# Tuning a minibinder against a Variovorax type III secretion system chaperone

Target chaperone, possibly a single domain of it: MVQDDDSTWTLAFESEVTVLILAEWAEEPARLVLSADIGTPPEGRAAQVHKTALSYNTLWRDTGGARIGMGGEEGDLLLVRELDPESVQGGEFARVLEQFAAVAQWWEGYVTSEEIAIPASAPALAHMAARI

Starting minibinder, 64 residues: SPFRLIIIIPIKDEAYRKKPLEIAMNLMEDRMFLYGLTIVKDTDTEVVARNEDGNEVIILLEKN

Co-folded model of the target and the binder:
């Protein structure tokens, strides 16, 4: 059952833009894992983007445990969040997805841009993430 | 602003007989995907639910 394809779902969260989210239902312990492909940076920005992503990962208190890893087929960056399935019961699931989608959209814009100004520090980045 | 959530569940041939609502409820009880929404379509391949604010959830099966 855990290795059945129906335990990994594709979610398209649509508002002004569409964000694709992969939802994996894992067991032992029970976890819901959300991931979104946020792209790969231009070659000249890769070191800076990776440094920013690593800084973001230290802000767990402000991000709800969201983190960035490298794991796509082309080495793309992924936004990942692990959740207790019990914590997203009722109306909480839609709210969590909306928040996750917004954060993923911001990161994709930052990661893939040729010319976006880059946050100066980890506190500034956490501020932007918490705004959502 | 209203949202639309599209949930795509992959299936194998034998899983084709399970309805999307049945599969979703097997993983999460109490219709959490559809909380606060009214089901307006429930077929062998598709569930659509929405509320008066324009929020919409669609559950689809993806066939091989």
């Amino acid at each position: 059952m855990v290795q059945d394809d129906d335990s990994t779902w594709t979610l398209a969260f649509e508002s002004e833009v569409t964000v694709l989210i992969l939802a994996e239902w894992a067991e032992e312990p029970a976890r819901l894992v959300l991931s979104a492909d946020i792209g790969t940076p231009p070659e000249g920005r890769a070191a800076q983007v990776h440094k920013t992503a690593l800084s973001y990962n230290t802000l767990w208190r402000d991000t709800g445990g969201a983190r960035i890893g490298m794991g796509g087929e082309e080495g793309d960056l992924l936004l990942v969040r692990e959740l207790d399935p019990e914590s997203v019961q009722g109306g909480e699931f839609a709210r969590v997805l909306e928040q996750f989608a917004a954060v993923a959209q911001w990161w994709e814009g930052y990661v893939t841009s040729e010319e976006i100004a880059i946050p100066a520090s980890a506190p500034a980045l956490a501020h932007m993430a918490a705004r959502i | 602003s209203p949202f639309r959530l599209i949930i795509i569940i992959p299936i194998k041939d034998e899983a084709y007989r399970k309805k999307p609502l049945e599969i979703a409820m097997n993983l999460m009880e109490d219709r959490m995907f559809l909380y606060g929404l009214t089901i307006v379509k429930d077929t062998d391949t598709e569930v659509v639910a929405r509320n008066e604010d324009g929020n919409e959830v669609i559950i689809l099966l993806e066939k091989n």

## The site

The binder's first strand pairs with a target strand through backbone hydrogen bonds to target Thr10, Ala12 and Glu14. Its first helix rests against target Trp9, Trp25, Phe93 and the stretch from Val88 to Gly91.

All structures and binding outcomes here are computed, not measured. Each variant is compared with its parent, the best design so far. Residues belong to the binder unless marked as the target's.

## p.Phe3Glu and p.Arg4Glu

Phe3 lies against target Phe13 and Ala94, while Arg4 forms a salt bridge with target Glu14. Under these mutations, predicted affinity moves sharply downward. No reliable complex emerges. Lost hydrophobic packing and charge repulsion could both contribute.

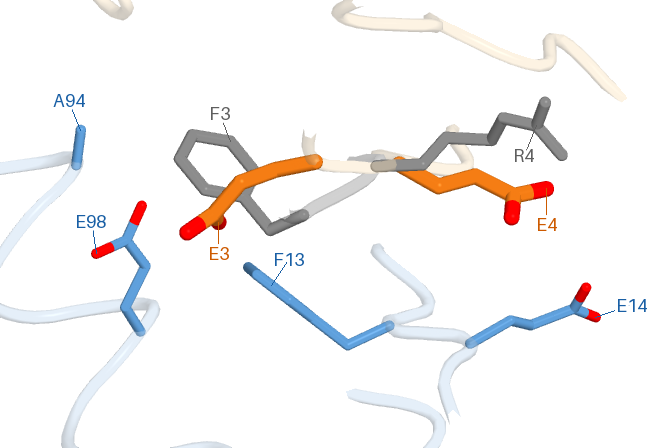
Mutations p.Phe3Glu and p.Arg4Glu, old side chains gray and new ones orange, with target Phe13, Glu14, Ala94 and Glu98 in blue. Throughout, dashed lines are the polar contacts of just the one model drawn; the discussion ignores those that don't recur across predictions.

## p.Leu27Phe

Helix residue Leu27 touches target Trp9 and Trp25. With phenylalanine here, interaction is expected to be strongly disfavoured. The binder's placement becomes uncertain, perhaps because the rigid ring crowds the tryptophans.

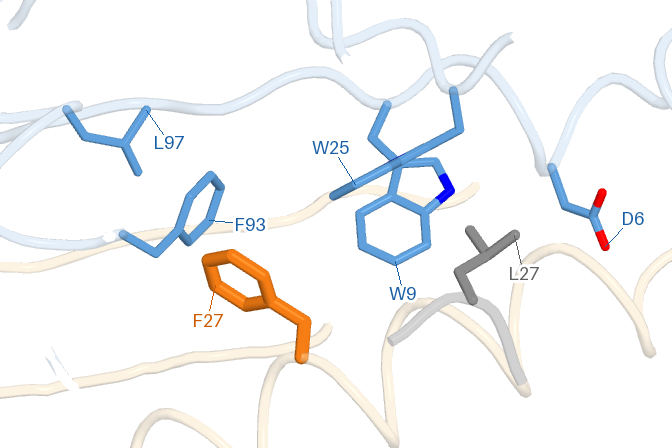
Mutation p.Leu27Phe among target Trp9, Trp25, Phe93 and Leu97.

## p.Glu29Asp

Glu29, on the helix, only grazes target Gln89. In predicted binding, shortening it is a large step backward. No dependable pose results, which so marginal a contact does not explain.

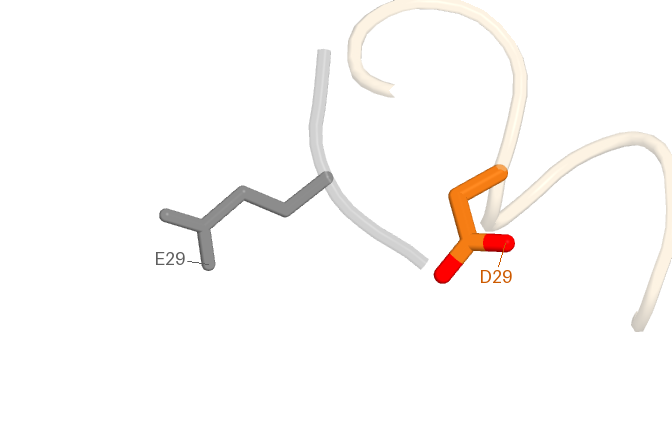
Mutation p.Glu29Asp, with no target residue near enough to draw.

## p.Phe33Glu and p.Tyr35Arg

In the helix, Phe33 nestles among target Trp9, Trp25 and Phe93, and Tyr35 covers target Gly90 and Gly91. Under this pair, modelled affinity falls steeply. The complex is poorly defined, possibly because charged side chains replace aromatic packing.

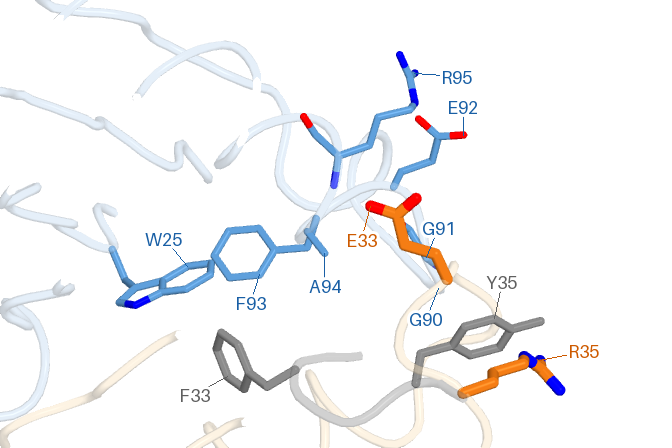
Mutations p.Phe33Glu and p.Tyr35Arg near target Trp25, Gly90, Gly91 and Phe93.

## p.Phe3Leu

Leucine replaces the ring that meets target Phe13 and Ala94. Interaction is predicted to be heavily disfavoured. With no convincing pose, one inference is that hydrophobicity alone cannot replace the ring's size and shape.

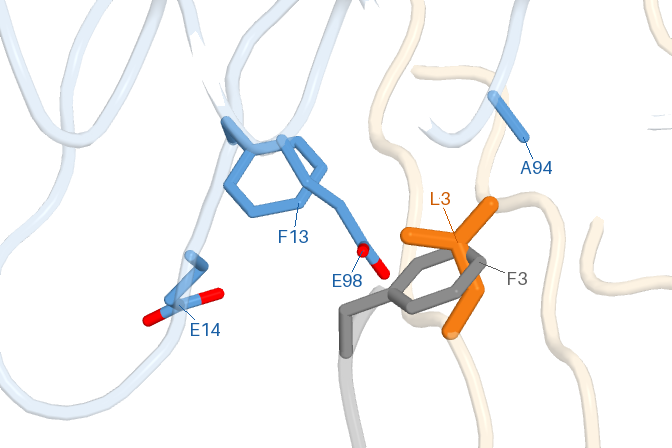
Mutation p.Phe3Leu beside target Phe13 and Ala94.

## p.Arg4Thr and p.Phe33Trp

Arg4 pairs with target Glu14, and Phe33 contacts target Trp9, Trp25 and Phe93. In computed binding, this variant is a major setback. The binder cannot be placed reliably; lost charge, added bulk or both may be responsible.

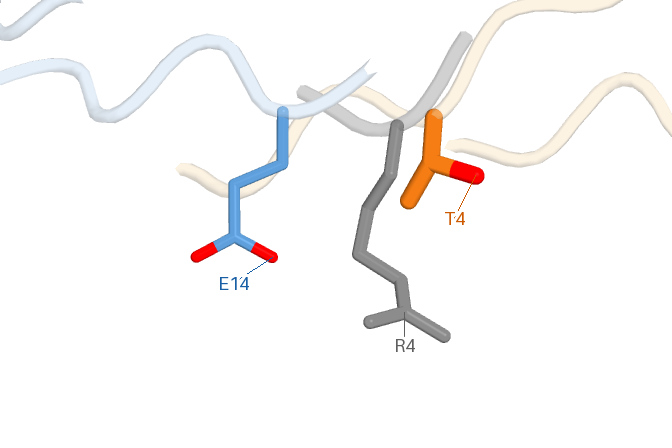
Mutation p.Arg4Thr beside target Glu14.

## p.Ile8Thr and p.Glu29Asp

The Ile8 backbone hydrogen-bonds to target Thr10, and Glu29 brushes target Gln89. Under these mutations, predicted affinity moves downward.

The backbone bond survives, but the binder shifts. Leu27 gains target Phe93, and Met28 and Arg31 gain target Ala94, while Phe3, Leu5 and Met28 lose target Ala94, Leu97 and Trp25, respectively. Why this pair fares less badly than p.Glu29Asp alone is unclear.

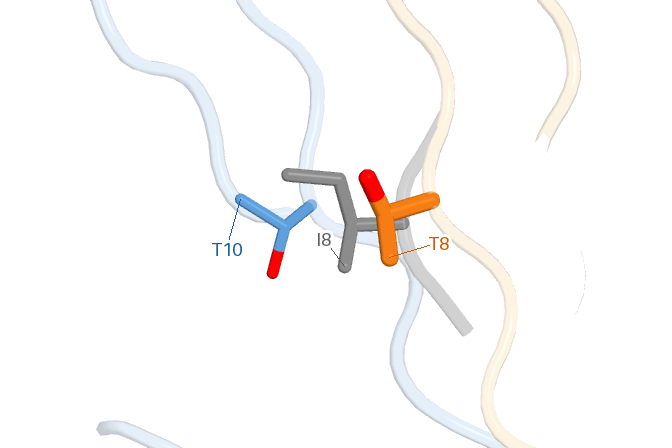
Mutation p.Ile8Thr opposite target Thr10.

## p.Ile8Leu

Ile8, the strand partner of target Thr10, becomes its isomer. Interaction is expected to be strongly disfavoured. Leu8 keeps the backbone bond and adds packing against target Thr10, but Phe33 loses target Trp9. Leucine lacks the beta-branching that suits strands, which may matter here.

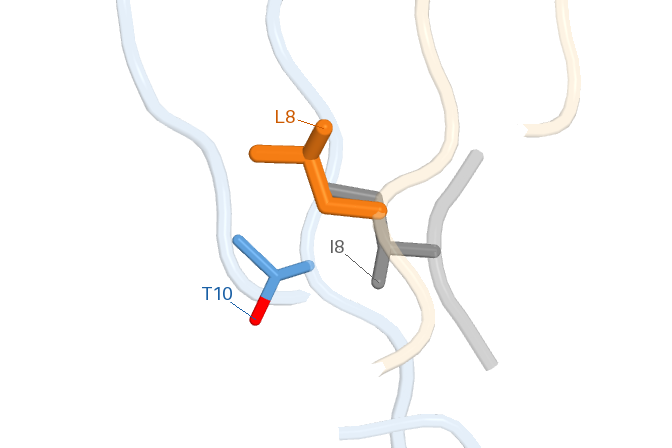
Mutation p.Ile8Leu opposite target Thr10.

## p.Ile8Thr

Threonine now replaces Ile8, across from target Thr10, with no other mutation. In modelled binding, this is a step backward.

The backbone bond persists in a shifted pose. Leu5, Ile23 and Arg31 gain target Leu11, Trp9 and Glu98, respectively, but Phe3 leaves target Phe13 and Ala94, and Met28 leaves target Trp25. Threonine's beta-branching may explain why it costs less than leucine.

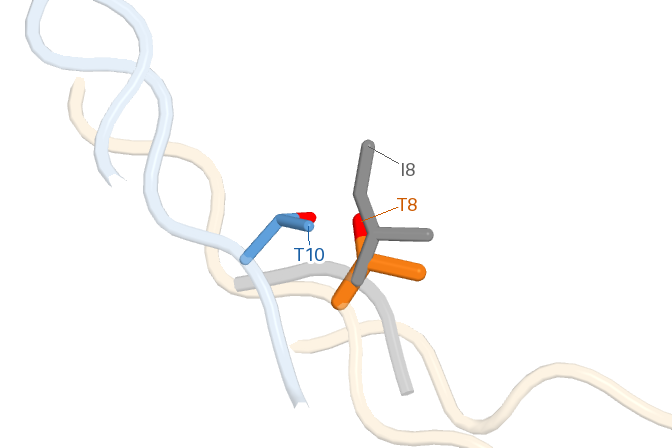
Mutation p.Ile8Thr beside target Thr10.

## p.Ile9Leu and p.Lys12Arg

Strand residue Ile9 touches target Asp6 and Trp9; loop residue Lys12 has no lasting target contact. Under these mutations, computed affinity drops sharply. No trustworthy pose remains. Altered packing at position 9 is plausible, but the two effects cannot be separated.

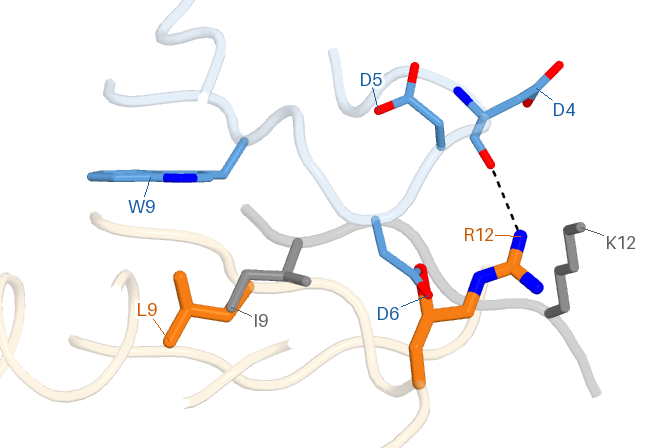
Mutations p.Ile9Leu and p.Lys12Arg near target Asp4, Asp5, Asp6 and Trp9.

## p.Arg4Ile

This mutation changes only Arg4, the salt-bridge partner of target Glu14. Interaction is predicted to be greatly disfavoured, and the pose is unresolved. Every replacement tried here removes the positive charge, suggesting that the bridge helps anchor the strand.

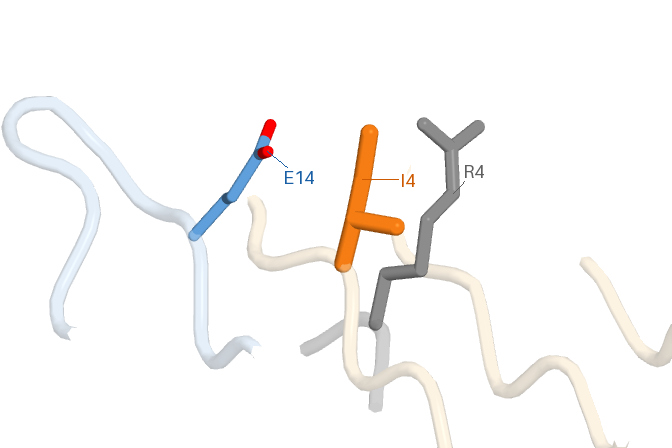
Mutation p.Arg4Ile beside target Glu14.

## p.Pro2Leu and p.Leu27Met

Loop residue Pro2 skims target Ser15, while Leu27 meets target Trp9 and Trp25. In predicted binding, this variant falls behind the parent.

Met27 retains both tryptophans and Leu2 stays peripheral. However, the binder moves, separating Phe3, Met32 and Phe33 from target Ala94, Gln89 and Trp25, respectively, which may account for the decline.

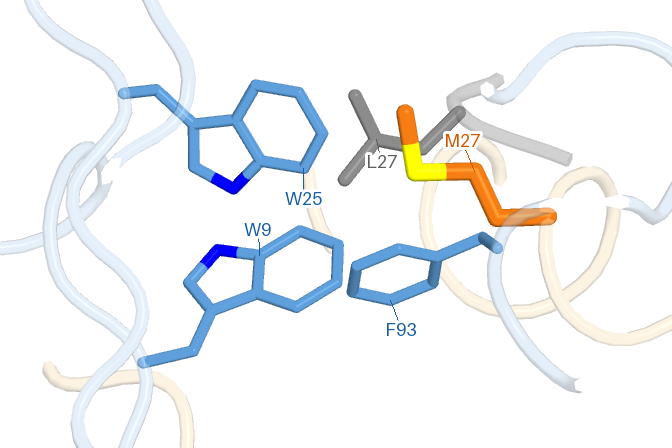
Mutation p.Leu27Met with target Trp9, Trp25 and Phe93.

## p.Ile9Leu and p.Met32Glu

Ile9 contacts target Asp6 and Trp9, and helix residue Met32 leans on target Val88 and Gln89. Under this pair, modelled affinity moves far downward. No clear binding mode appears; either mutation could disturb nonpolar packing.

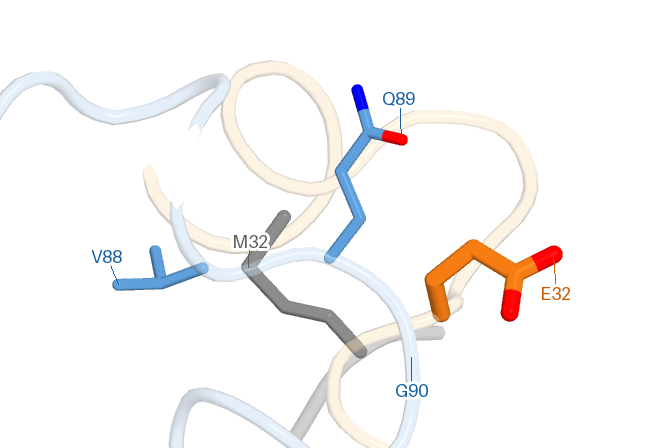
Mutation p.Met32Glu near target Val88, Gln89 and Gly90.

## p.Met32Ser

Met32, lying against target Val88 and Gln89, becomes small and polar. Interaction is expected to be strongly disfavoured. The docking is uncertain, perhaps because serine cannot supply methionine's hydrophobic reach.

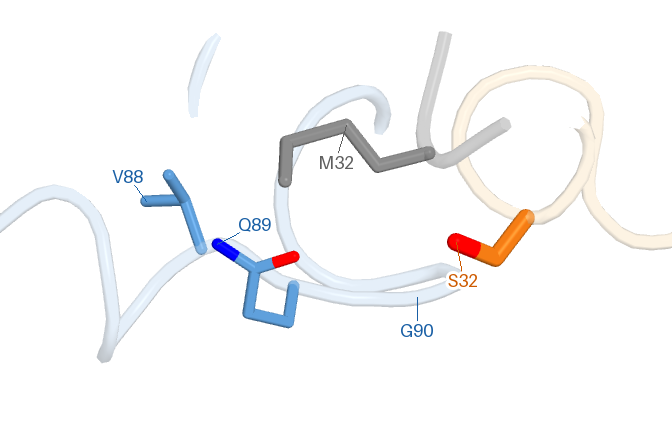
Mutation p.Met32Ser near target Val88, Gln89 and Gly90.

## p.Ile9Ala

Alanine trims the side chain touching target Asp6 and Trp9. In computed binding, this is a large step backward. No reliable arrangement is found, and a methyl group is probably too small to cover the tryptophan.

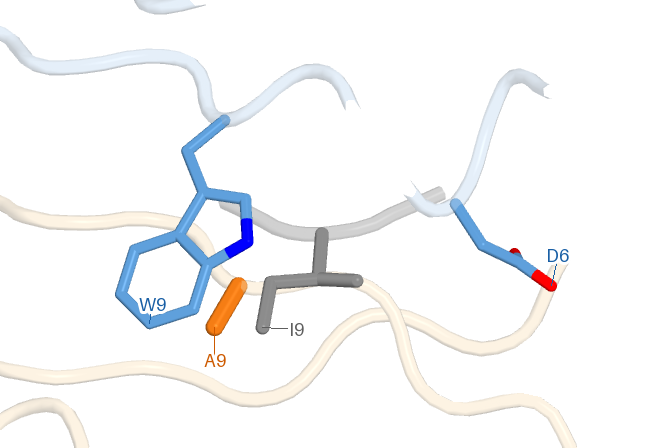
Mutation p.Ile9Ala with target Asp6 and Trp9.

## p.Ala24Ser

Helix residue Ala24 makes only glancing contact with target Trp9. Under this mutation, predicted affinity moves sharply upward, and the variant becomes the parent.

Ser24 hydrogen-bonds to target Trp9, and the binder repositions. Leu5, Lys19 and Pro20 gain target Leu11, Trp25 and Trp9, respectively, while Phe3 loses target Phe13 and Ala94 and Leu5 loses target Leu97. Tryptophan's ring carries a polar NH, and a small hydroxyl may satisfy it without crowding.

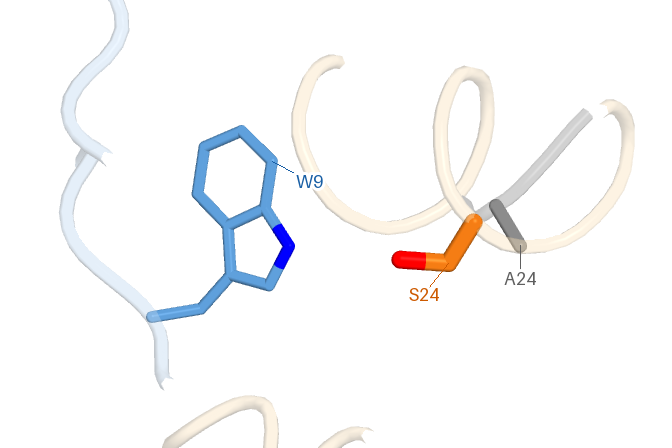
Mutation p.Ala24Ser beside target Trp9.

## p.Ile8Thr and p.Arg31Phe

In this parent, Ile8 pairs with target Thr10, and helix residue Arg31 forms a salt bridge with target Glu98. Under this variant, interaction is predicted to be favoured, so both mutations are carried forward with Ser24.

Thr8 keeps the backbone bond, and Phe31 settles against target Phe13, Ala94, Leu97 and Glu98. Phe3 and Leu5 regain target Phe13 and Leu97, respectively, and Asp30 hydrogen-bonds to the backbone of target Glu92. Filling this largely hydrophobic patch plausibly outweighs the lost bridge. Although p.Ile8Thr alone set back the starting design, p.Arg31Phe is never tested alone, so the gain belongs to the pair.

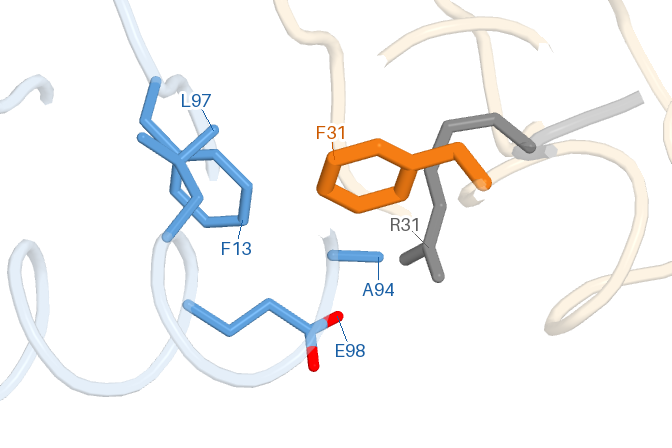
Mutation p.Arg31Phe with target Phe13, Ala94, Leu97 and Glu98.

## p.Thr8Val and p.Phe31Trp

Thr8 pairs with target Thr10, and Phe31 covers target Phe13, Ala94, Leu97 and Glu98. In modelled binding, this variant is a step backward, and the parent stays.

Both new residues keep those contacts, and Lys12 gains a salt bridge with target Asp5. However, Asp30 loses its hydrogen bonds to the backbone of target Gly91, Glu92 and Phe93. The larger ring may nudge the helix, though Val8 could also contribute.

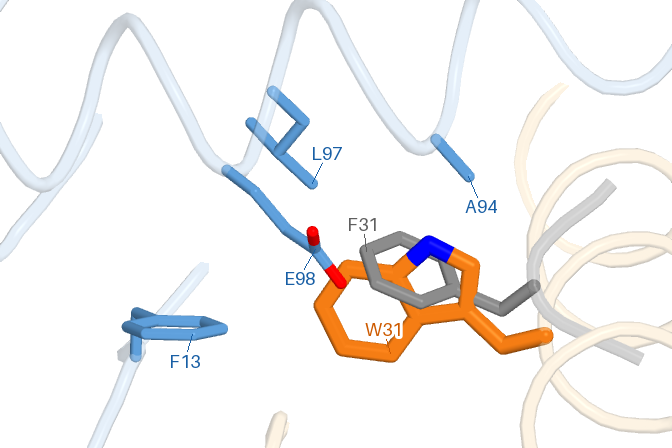
Mutation p.Phe31Trp with target Phe13, Ala94, Leu97 and Glu98.

## The resulting design

The best design carries p.Ile8Thr, p.Ala24Ser and p.Arg31Phe, and its predicted binding is far better than that of the start.

Final sequence: SPFRLIITIPIKDEAYRKKPLEISMNLMEDFMFLYGLTIVKDTDTEVVARNEDGNEVIILLEKN

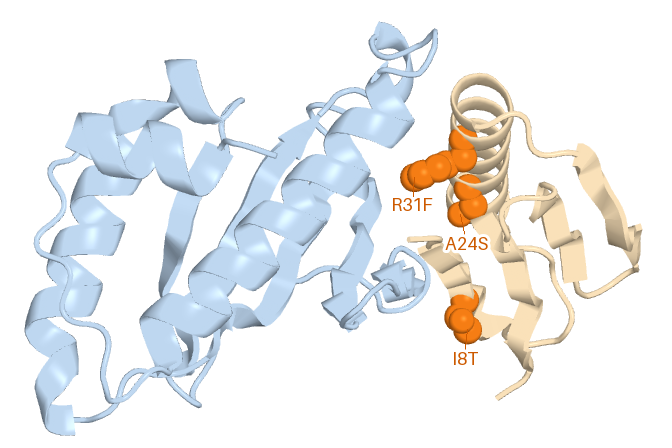
The final complex, target pale blue and binder pale orange, with the mutated side chains as orange spheres.

## What this target wants

The predictions favour a strand paired with target Thr10, Ala12 and Glu14. It carries aromatic Phe3 near target Phe13, positive Arg4 beside target Glu14, hydrophobic Leu5 and Ile7 over target Leu11, and bulky Ile9 against target Trp9.

On the helix, they favour a small hydroxyl at position 24 for target Trp9, aliphatic Leu27 against target Phe93 and Leu97, and, together with Thr8, phenylalanine at position 31. In the final model, Asp30 hydrogen-bonds to the target backbone from Gly91 to Ala94, and Tyr35 to target Glu98.

Judged mostly on the starting design, the predictions discourage removing the Arg4 charge, shrinking Phe3, Ile9, Glu29 or Met32, and placing leucine at position 8 or phenylalanine at 27. Paired mutations also suggest caution with charges in place of interface aromatics, and with tryptophan at 31 or 33.